Designing an antibody against a bacterial DUF5069 domain-containing protein

Target, a bacterial DUF5069 domain-containing protein: MTHAPAPDLRTAFPRAGRVKLGDFVWIARLADKVRAQQAGTIGDYTAYCEVSHGFLERCGVTPEVFTALIRSGASDEELVRYFAMHVDPQRRDAANRWVLVDNAEDLREQEREEGEPPA

Starting antibody Fv, with heavy (H:) and light (L:) chains each numbered sequentially: VH: EVQLVESGGGLVQPGGSLRLSCAASGYSISDQNMNWVRQAPGKGLEWVGMIYHSSGKARYNQKFKDRFTISVDKSKNTLYLQMNSLRAEDTAVYYCARKKSRGASNHFAYWGQGTLVTVSS VL: DIQMTQSPSSLSASVGDRVTITCRASKTVFKNLAWYQQKPGKAPKLLIYSANKLSSGVPSRFSGSGSGTDFTLTISSLQPEDFATYYCQQYFYKQRTFGQGTKVEIK

Folding the sequences together gives this model.
């Protein structure tokens, strides 16, 4: 995989929270938001929202570490490698559950807002 | 332009019921989560609850447990707040509100002008 | 159960003064904090979001700062039209919570 350019979230949507990078949900979406934040193109999105903080906390990865990875130019592949090396399967499963189960309604709302155009 | 207009406020006795309406224009109410916020006379703002546009499920401030119900009529582009078992402490101006845009965080960029509910004998 | 506490409850100031209002959260909200202005008989108006981002059309004399639990709204040079009540609001937790308000009166 190549380093993805920062998306412009003023005119496009981040990847859905359900999209996996490796065995982790949410990382694709969070990377889009943090890349956009650093480029000044995040628009009305909040990079480190409640779901993001809860996900990272369960992984044992701080927002500061994630920000540093993105600032250093980490690709999606490099993010996958980092999380696979530093987050054991039990923590991964807890983090994925936080997104997919504990925040299911907010996740569904995001998918509808971003996956289906308004009528 | 987005406009929100509340109605249905008035005088009601304790123990009574009242349904408030919030007519939306300039967008489809099925595209945005909608919120109710209230303000007692001379007091601060208090979030009442919201409804998810995708599922129609509602989330409430725990303070109002089982007394208030939020619903939407998509065909009339209107949000409702059904209030039951009203108490004097429910006297307030009731606002509907929504966030700025799809994908935006949950700070409220659009507000109606409010409708007054007075609970008094 | 998150509590949002504003200080002061009210203040009086002269035109041209620098005015500072604080908001404290009982738990971290990171930068998920908004400020609203409300004039008598009107709906609130969004001033600041994400702790320090100015909403469209808001004069540059308004600014916000802080993160975590402690936040500040500053009016660098108070104008007569700034007479109002100001509210903070956290939107990190699903139960949105407002501060109790700060009334700014012009001398």
């Amino acid at each position: 995989m190549t380093h993805a350019p920062a998306p412009d979230l003023r005119t496009a949507f981040p990847r859905a929270g359900r999209v996996k990078l490796g065995d982790f949900v949410w990382i694709a979406r969070l990377a889009d938001k943090v890349r956009a934040q650093q480029a000044g193109t995040i628009g009305d999105y909040t990079a480190y929202c409640e779901v993001s903080h809860g996900f990272l906390e369960r992984c044992g990865v701080t927002p500061e570490v994630f920000t540093a990875l993105i600032r250093s130019g980490a690709s999606d592949e490099e993010l996958v490698r980092y999380f696979a090396m530093h987050v054991d399967p039990q923590r991964r499963d807890a983090a994925n559950r936080w997104v997919l189960v504990d925040n299911a309604e907010d996740l569904r709302e995001q998918e509808r807002e971003e996956g289906e155009p308004p009528a | 332009e987005v406009q929100l207009v509340e109605s249905g406020g008035g005088l009601v006795q304790p123990g009574g019921s009242l349904r408030l309406s919030c007519a939306a224009s300039g967008y489809s109410i099925s595209d945005q989560n909608m919120n109710w916020v209230r303000q007692a006379p001379g007091k601060g703002l208090e979030w009442v609850g919201m409804i998810y546009h995708s599922s129609g499920k509602a989330r409430y401030n725990q303070k109002f447990k089982d007394r208030f119900t939020i619903s939407v009529d998509k065909s009339k582009n209107t949000l409702y707040l059904q209030m039951n078992s009203l108490r004097a402490e429910d006297t307030a101006v009731y606002y509907c509100a929504r966030k700025k845009s799809r994908g935006a965080s949950n700070h409220f960029a659009y507000w109606g002008q409010g409708t007054l509910v007075t609970v008094s004998s | 159960d998150i509590q949002m506490t504003q200080s002061p409850s009210s203040l009086s100031a002269s035109v041209g003064d620098r005015v500072t209002i604080t908001c404290r959260a009982s738990k971290t909200v990171f930068k998920n904090l908004a400020w609203y202005q409300q004039k008598p008989g009107k709906a609130p108006k969004l001033l600041i979001y994400s702790a320090n981002k100015l909403s469209s059309g808001v004069p540059s004399r308004f600014s916000g700062s802080g993160s975590g639990t402690d936040f500040t709204l500053t009016i660098s040079s108070l104008q007569p039209e700034d007479f109002a009540t100001y509210y903070c609001q956290q939107y990190f937790y699903k139960q949105r919570t407002f501060g109790q308000g700060t009334k700014v009166e012009i001398k």

Nothing here is measured in the lab: all structures and effects on binding are computational predictions.

Variant 1. With L:N32->D, predicted affinity is far lower than for the starting design, our first reference. The original asparagine, in CDR-L1, only grazes the target's T46 and Y48. Aspartate is nearly the same shape but carries a negative charge, which may be unwelcome against such an acidic target surface. The mutant has no reliably modelled binding position, so its contacts cannot confirm that idea. The reference stays.

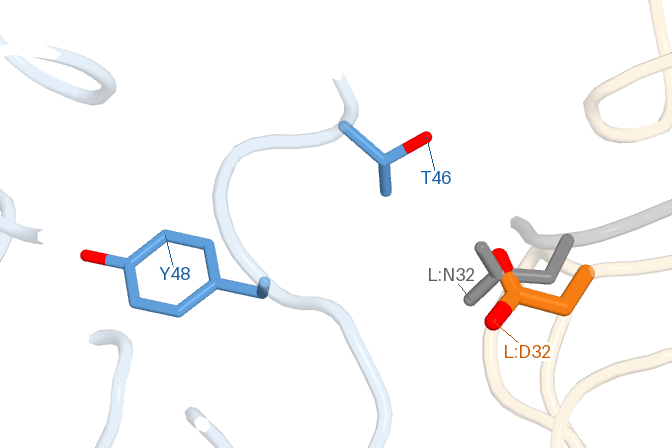
L:N32->D beside target T46 and Y48, with the old side chain in gray, the new one in orange and the target's residues in blue. Each close-up shows one of several predicted models, with close polar atoms joined by dashes; some don't hold up in repeat predictions, and the text doesn't count them.

Variant 2. The mutation H:Q32->L is predicted to stabilize the complex. Glutamine at this CDR-H1 position makes no lasting contact with the target, whereas leucine rests against the target's E113. A glutamate has two methylene groups below its charged tip, and covering them with a hydrophobic side chain is a plausible source of the gain. This variant becomes the reference.

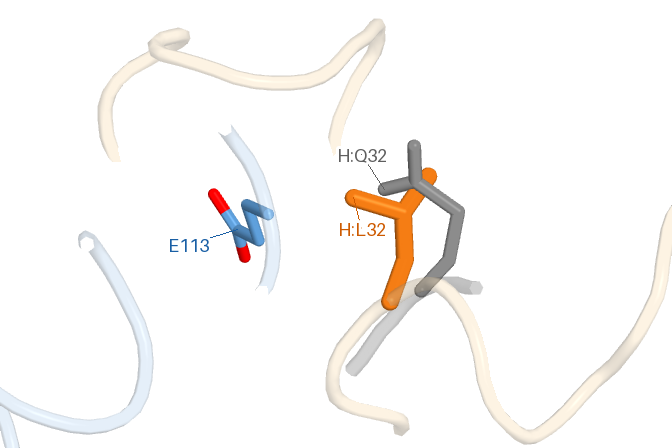
H:Q32->L shown with target E113.

Variant 3. H:S54->A leaves predicted affinity about the same. The serine, in CDR-H2, hydrogen-bonds to the target's E109 through both its side chain and its backbone, and lies against R112. Alanine only brushes R108, E109 and R112. Those hydrogen bonds seem to be worth little overall, perhaps because water can satisfy the same groups. The reference keeps serine.

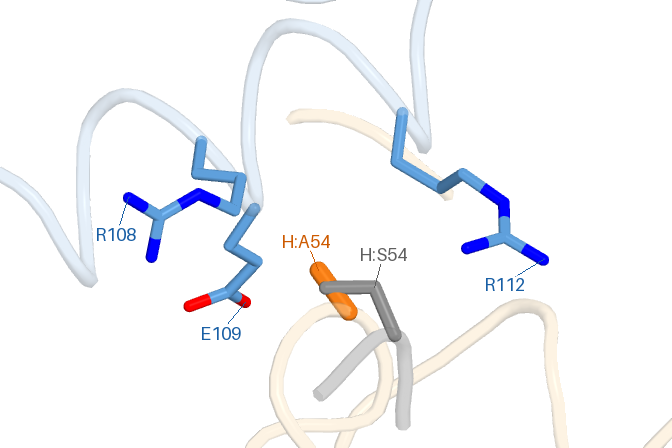
H:S54->A with target R108, E109 and R112.

Variant 4. The modelled interaction gets stronger with H:H107->Y. Histidine at this CDR-H3 position has no persistent contact with the target, and tyrosine just reaches the target's D44. Elsewhere, H:K57 now leans against E105. These are modest changes, so the larger ring may also be helping to support the loop. The tyrosine joins H:L32 in the new reference.

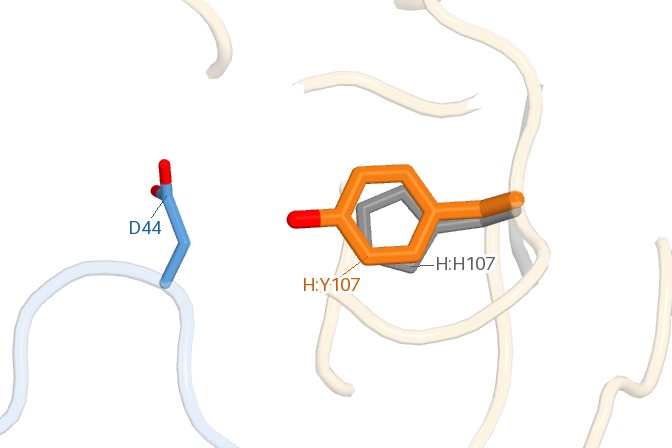
H:H107->Y shown with target D44.

Variant 5. L:N32->D, now made on the updated reference, is predicted to bind more weakly. Where asparagine skims the target's T46 and Y48, aspartate keeps only a light touch on T46. In CDR-L3, L:F92 also loses its contact with the target's C49. Aspartate has now done poorly in two backgrounds, which suggests that it unsettles the way the light chain sits on this patch. The mutation is dropped.

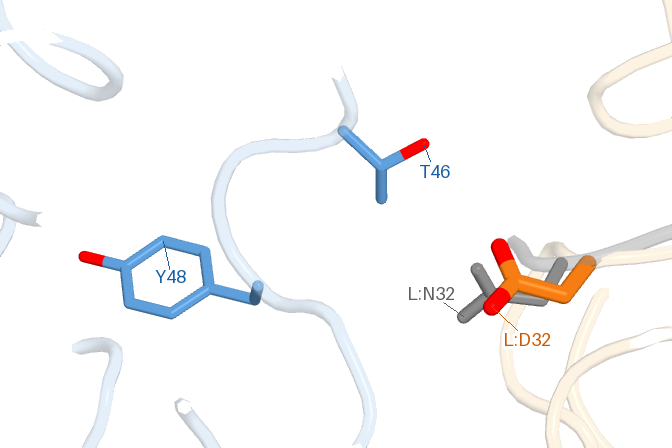
L:N32->D in the updated background, with target T46 and Y48.

Variant 6. L:N32->A is predicted to destabilize the complex severely. Alanine has no consistent contact with the target, so the light touches on T46 and Y48 are gone. In the heavy chain, H:A104 settles against D44, while H:Y52 loses its packing with D106. Since alanine is neutral, charge alone cannot explain the sensitivity of this position. The asparagine's amide may help organize the surrounding loops, a role its sparse target contacts would not reveal. It stays in the reference.

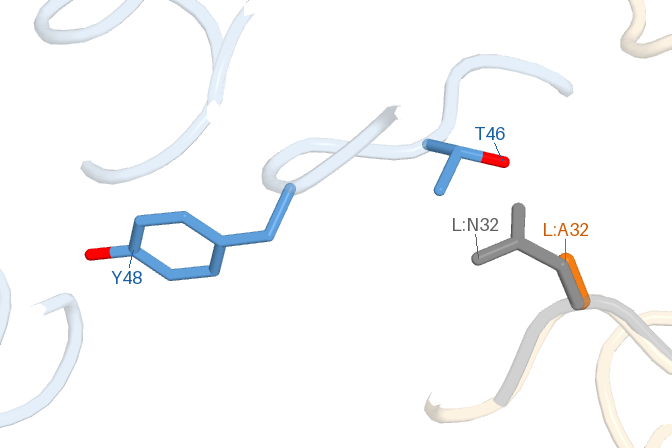
L:N32->A with target T46 and Y48.

Variant 7. Predicted affinity is much lower with H:R102->H. The arginine, in CDR-H3, lies against the target's E113 and hydrogen-bonds to its backbone, and histidine preserves both contacts. Next door, H:G103 loses its backbone hydrogen bond to E113. The backbone of H:S55 gains one to E109, and H:K74 moves away from the like-charged R112. Giving up a positive charge near an acidic helix could be costly, but these mixed changes do not account for so large a drop. Arginine is retained.

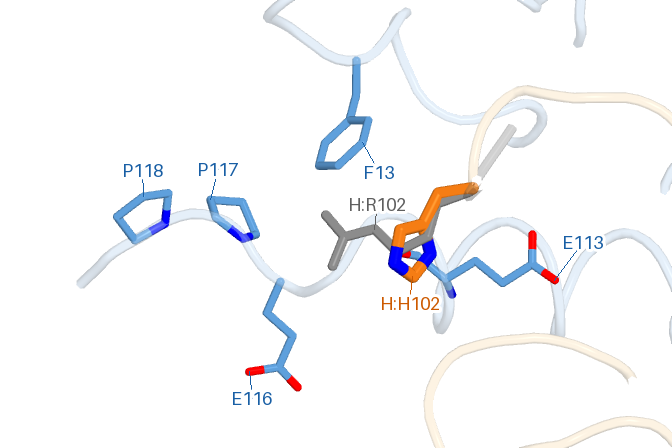
H:R102->H with target F13, E113, E116, P117 and P118.

Variant 8. H:H53->K makes little difference to predicted affinity. This CDR-H2 histidine hydrogen-bonds to the target's E109 and sits against both E109 and R112. Lysine keeps just a hydrogen bond from its backbone to E109 and forms no salt bridge. Its general attraction to the acidic surface may offset the lost packing, though the target's positive R112 is also close. The reference is unchanged.

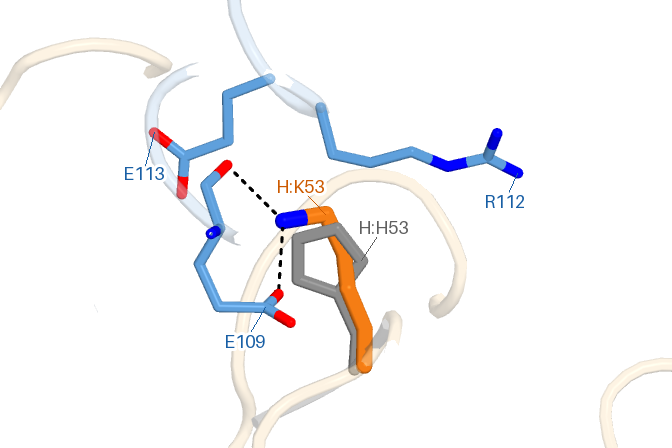
H:H53->K with target E109, R112 and E113.

Variant 9. With H:R102->P, the modelled interaction is about as strong as the reference's. Proline stays in contact with the target's E113 but lacks the arginine's hydrogen bond to that residue's backbone. Neither that bond nor the positive charge appears indispensable, so charge loss alone is a poor explanation for the histidine result. Proline restricts the backbone and might compensate by holding CDR-H3 in a useful shape. It is not carried forward.

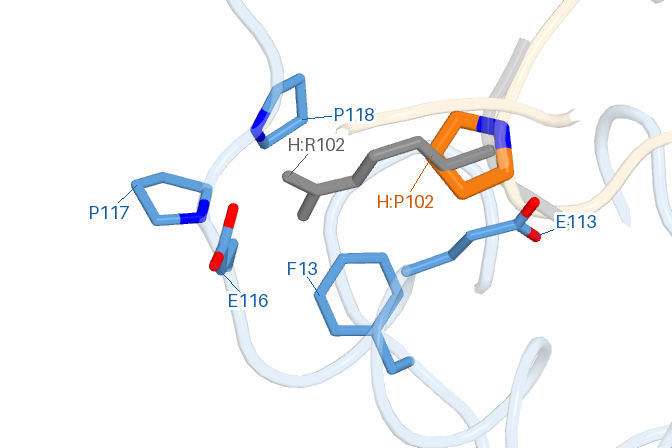
H:R102->P with target F13, E113, E116, P117 and P118.

Variant 10. The H:Y52->V mutant is predicted to bind far more weakly. This CDR-H2 tyrosine spans the target's E105, D106 and E109 and hydrogen-bonds to D106, while the short valine reaches only E105. Its neighbors rearrange as well. H:H53 trades its hydrogen bond to E109 for a hydrogen bond and packing with E113, and H:K57 loses both its packing and its salt bridge with E105, which pairs with H:R59 instead. The tyrosine seems to fix where this loop sits along the helix, and it is kept.

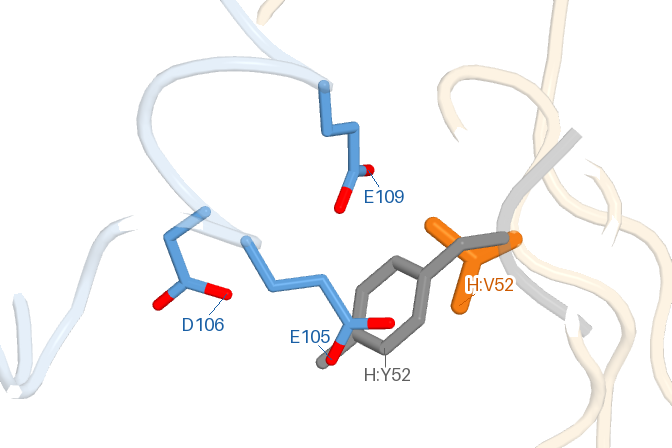
H:Y52->V with target E105, D106 and E109.

Variant 11. H:Y52->I also makes the modelled interaction much weaker. Like valine, isoleucine touches only the target's E105, giving up the tyrosine's contacts with D106 and E109. Again H:R59 replaces H:K57 at E105, and H:H53 loses its hydrogen bond to E109 and meets E113. A new backbone hydrogen bond from H:S30 to R112 does not make up the difference. The site probably needs a long, flat ring with a polar tip, although these two variants cannot separate the ring's contribution from the hydroxyl's. The reference stands.

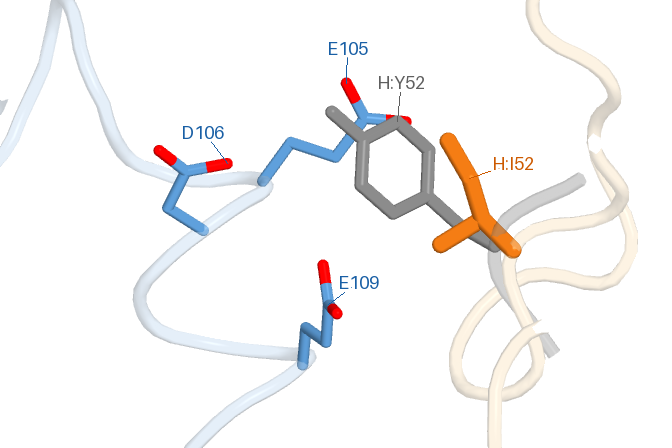
H:Y52->I with target E105, D106 and E109.

Variant 12. H:R102->M is predicted to destabilize the complex sharply. Methionine remains against the target's E113 but loses the arginine's hydrogen bond to its backbone. H:H53 gains contact with E113 as H:L32 loses it, H:K57 no longer rests on E105, and H:K74 leaves the vicinity of R112. Proline lacks the same charge and hydrogen bond without this penalty, so the difference may lie in how each residue shapes the loop and positions its neighbors. Arginine stays.

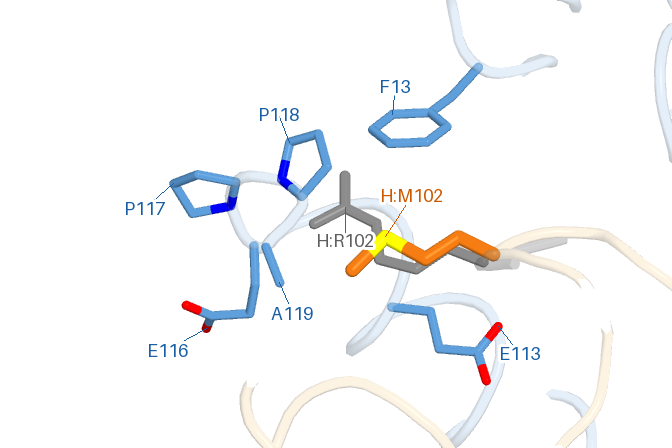
H:R102->M with target F13, E113, E116, P117, P118 and A119.

Variant 13. Predicted affinity is lower for H:S105->H. The CDR-H3 serine hydrogen-bonds to the target's T46. Histidine presses against T46 and C49 but gives up that bond. Touching more of the target does not help here, which suggests that a small, well-placed hydroxyl suits the site better than a bulky ring. The reference keeps serine.

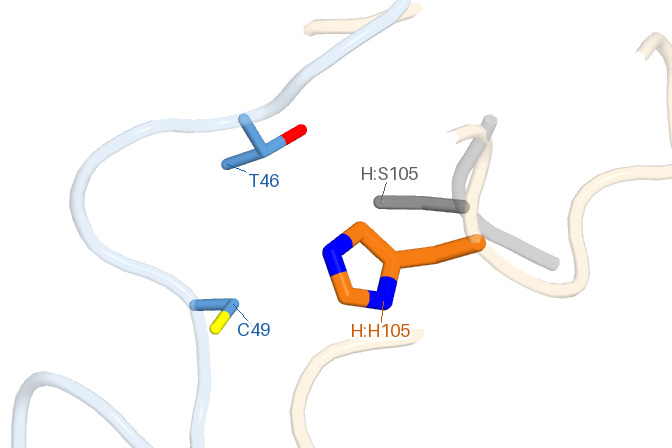
H:S105->H with target T46 and C49.

Variant 14. The H:S28->G mutant is predicted to bind more tightly. Neither serine nor glycine at this CDR-H1 position holds a contact with the target, so the effect is probably indirect. H:S30 gains a backbone hydrogen bond to the target's R112, and H:S55 gains a hydrogen bond to E105. Meanwhile, H:H53 loses its side-chain hydrogen bond and packing with E109, and H:K57 its packing with E105. Glycine allows backbone angles that other residues resist and may let the loop settle more comfortably, but the contacts alone do not explain the gain. This variant becomes the reference.

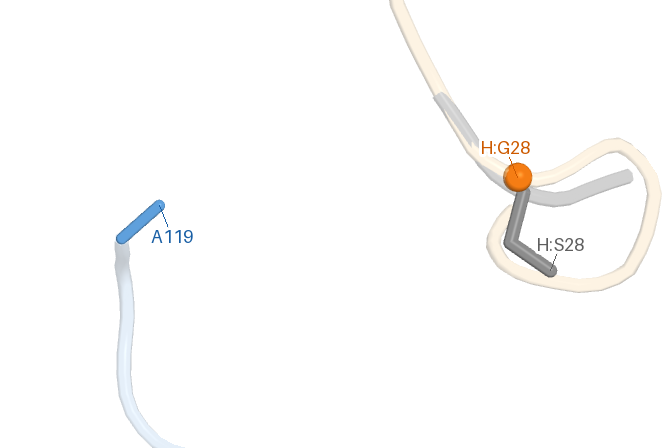
H:S28->G shown with target A119.

The best design overall carries H:S28->G/H:Q32->L/H:H107->Y. Its predicted affinity is far higher than that of the starting antibody, and its interface is modelled with confidence.

Final design: VH: EVQLVESGGGLVQPGGSLRLSCAASGYGISDLNMNWVRQAPGKGLEWVGMIYHSSGKARYNQKFKDRFTISVDKSKNTLYLQMNSLRAEDTAVYYCARKKSRGASNYFAYWGQGTLVTVSS VL: DIQMTQSPSSLSASVGDRVTITCRASKTVFKNLAWYQQKPGKAPKLLIYSANKLSSGVPSRFSGSGSGTDFTLTISSLQPEDFATYYCQQYFYKQRTFGQGTKVEIK

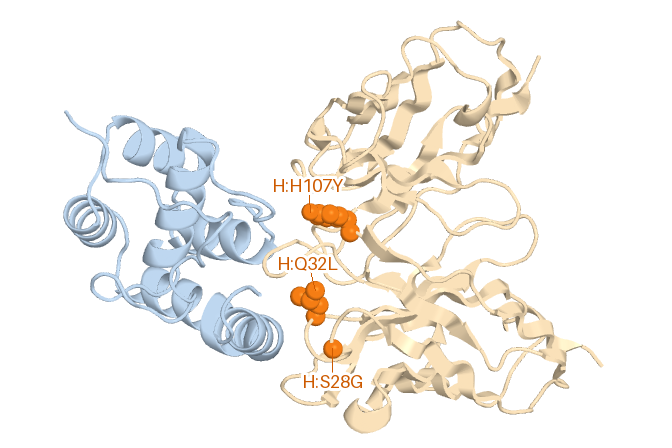
The whole final complex, with the target in pale blue, the binder in pale orange and the side chains that differ from the start as orange spheres.

So what does this target want? The predictions favor a binder that meets its acidic residues with positive charges and hydrogen-bond donors. Along the target's helix from E105 to E113, H:Y52 covers E105, D106 and E109, H:K57 forms a salt bridge with E105, and H:K99 forms one with E113. H:R102 reaches F13 and E113 and pairs with E116. On the neighboring patch, H:K100 and H:S101 hold D44, and H:S105 hydrogen-bonds to T46. The light chain sets L:F30 against the target's H53 and L:F92 against C49, E50 and H53, while L:K94 bridges E50 and D106. The lysines, phenylalanines and H:S101 are never mutated, so their importance is inferred from contacts alone.

Among the tested positions, the predictions favor tyrosine at H:52, asparagine at L:32, a small hydroxyl at H:105 and arginine at H:102, where proline is also tolerated. H:53 accepts lysine and H:54 accepts alanine. The predicted gains come from positions that start with no stable target contact: a hydrophobic leucine at H:32, an aromatic tyrosine at H:107 and a flexible glycine at H:28. The changes to avoid are branched aliphatic residues at H:52, aspartate or alanine at L:32, histidine or methionine at H:102, and histidine at H:105.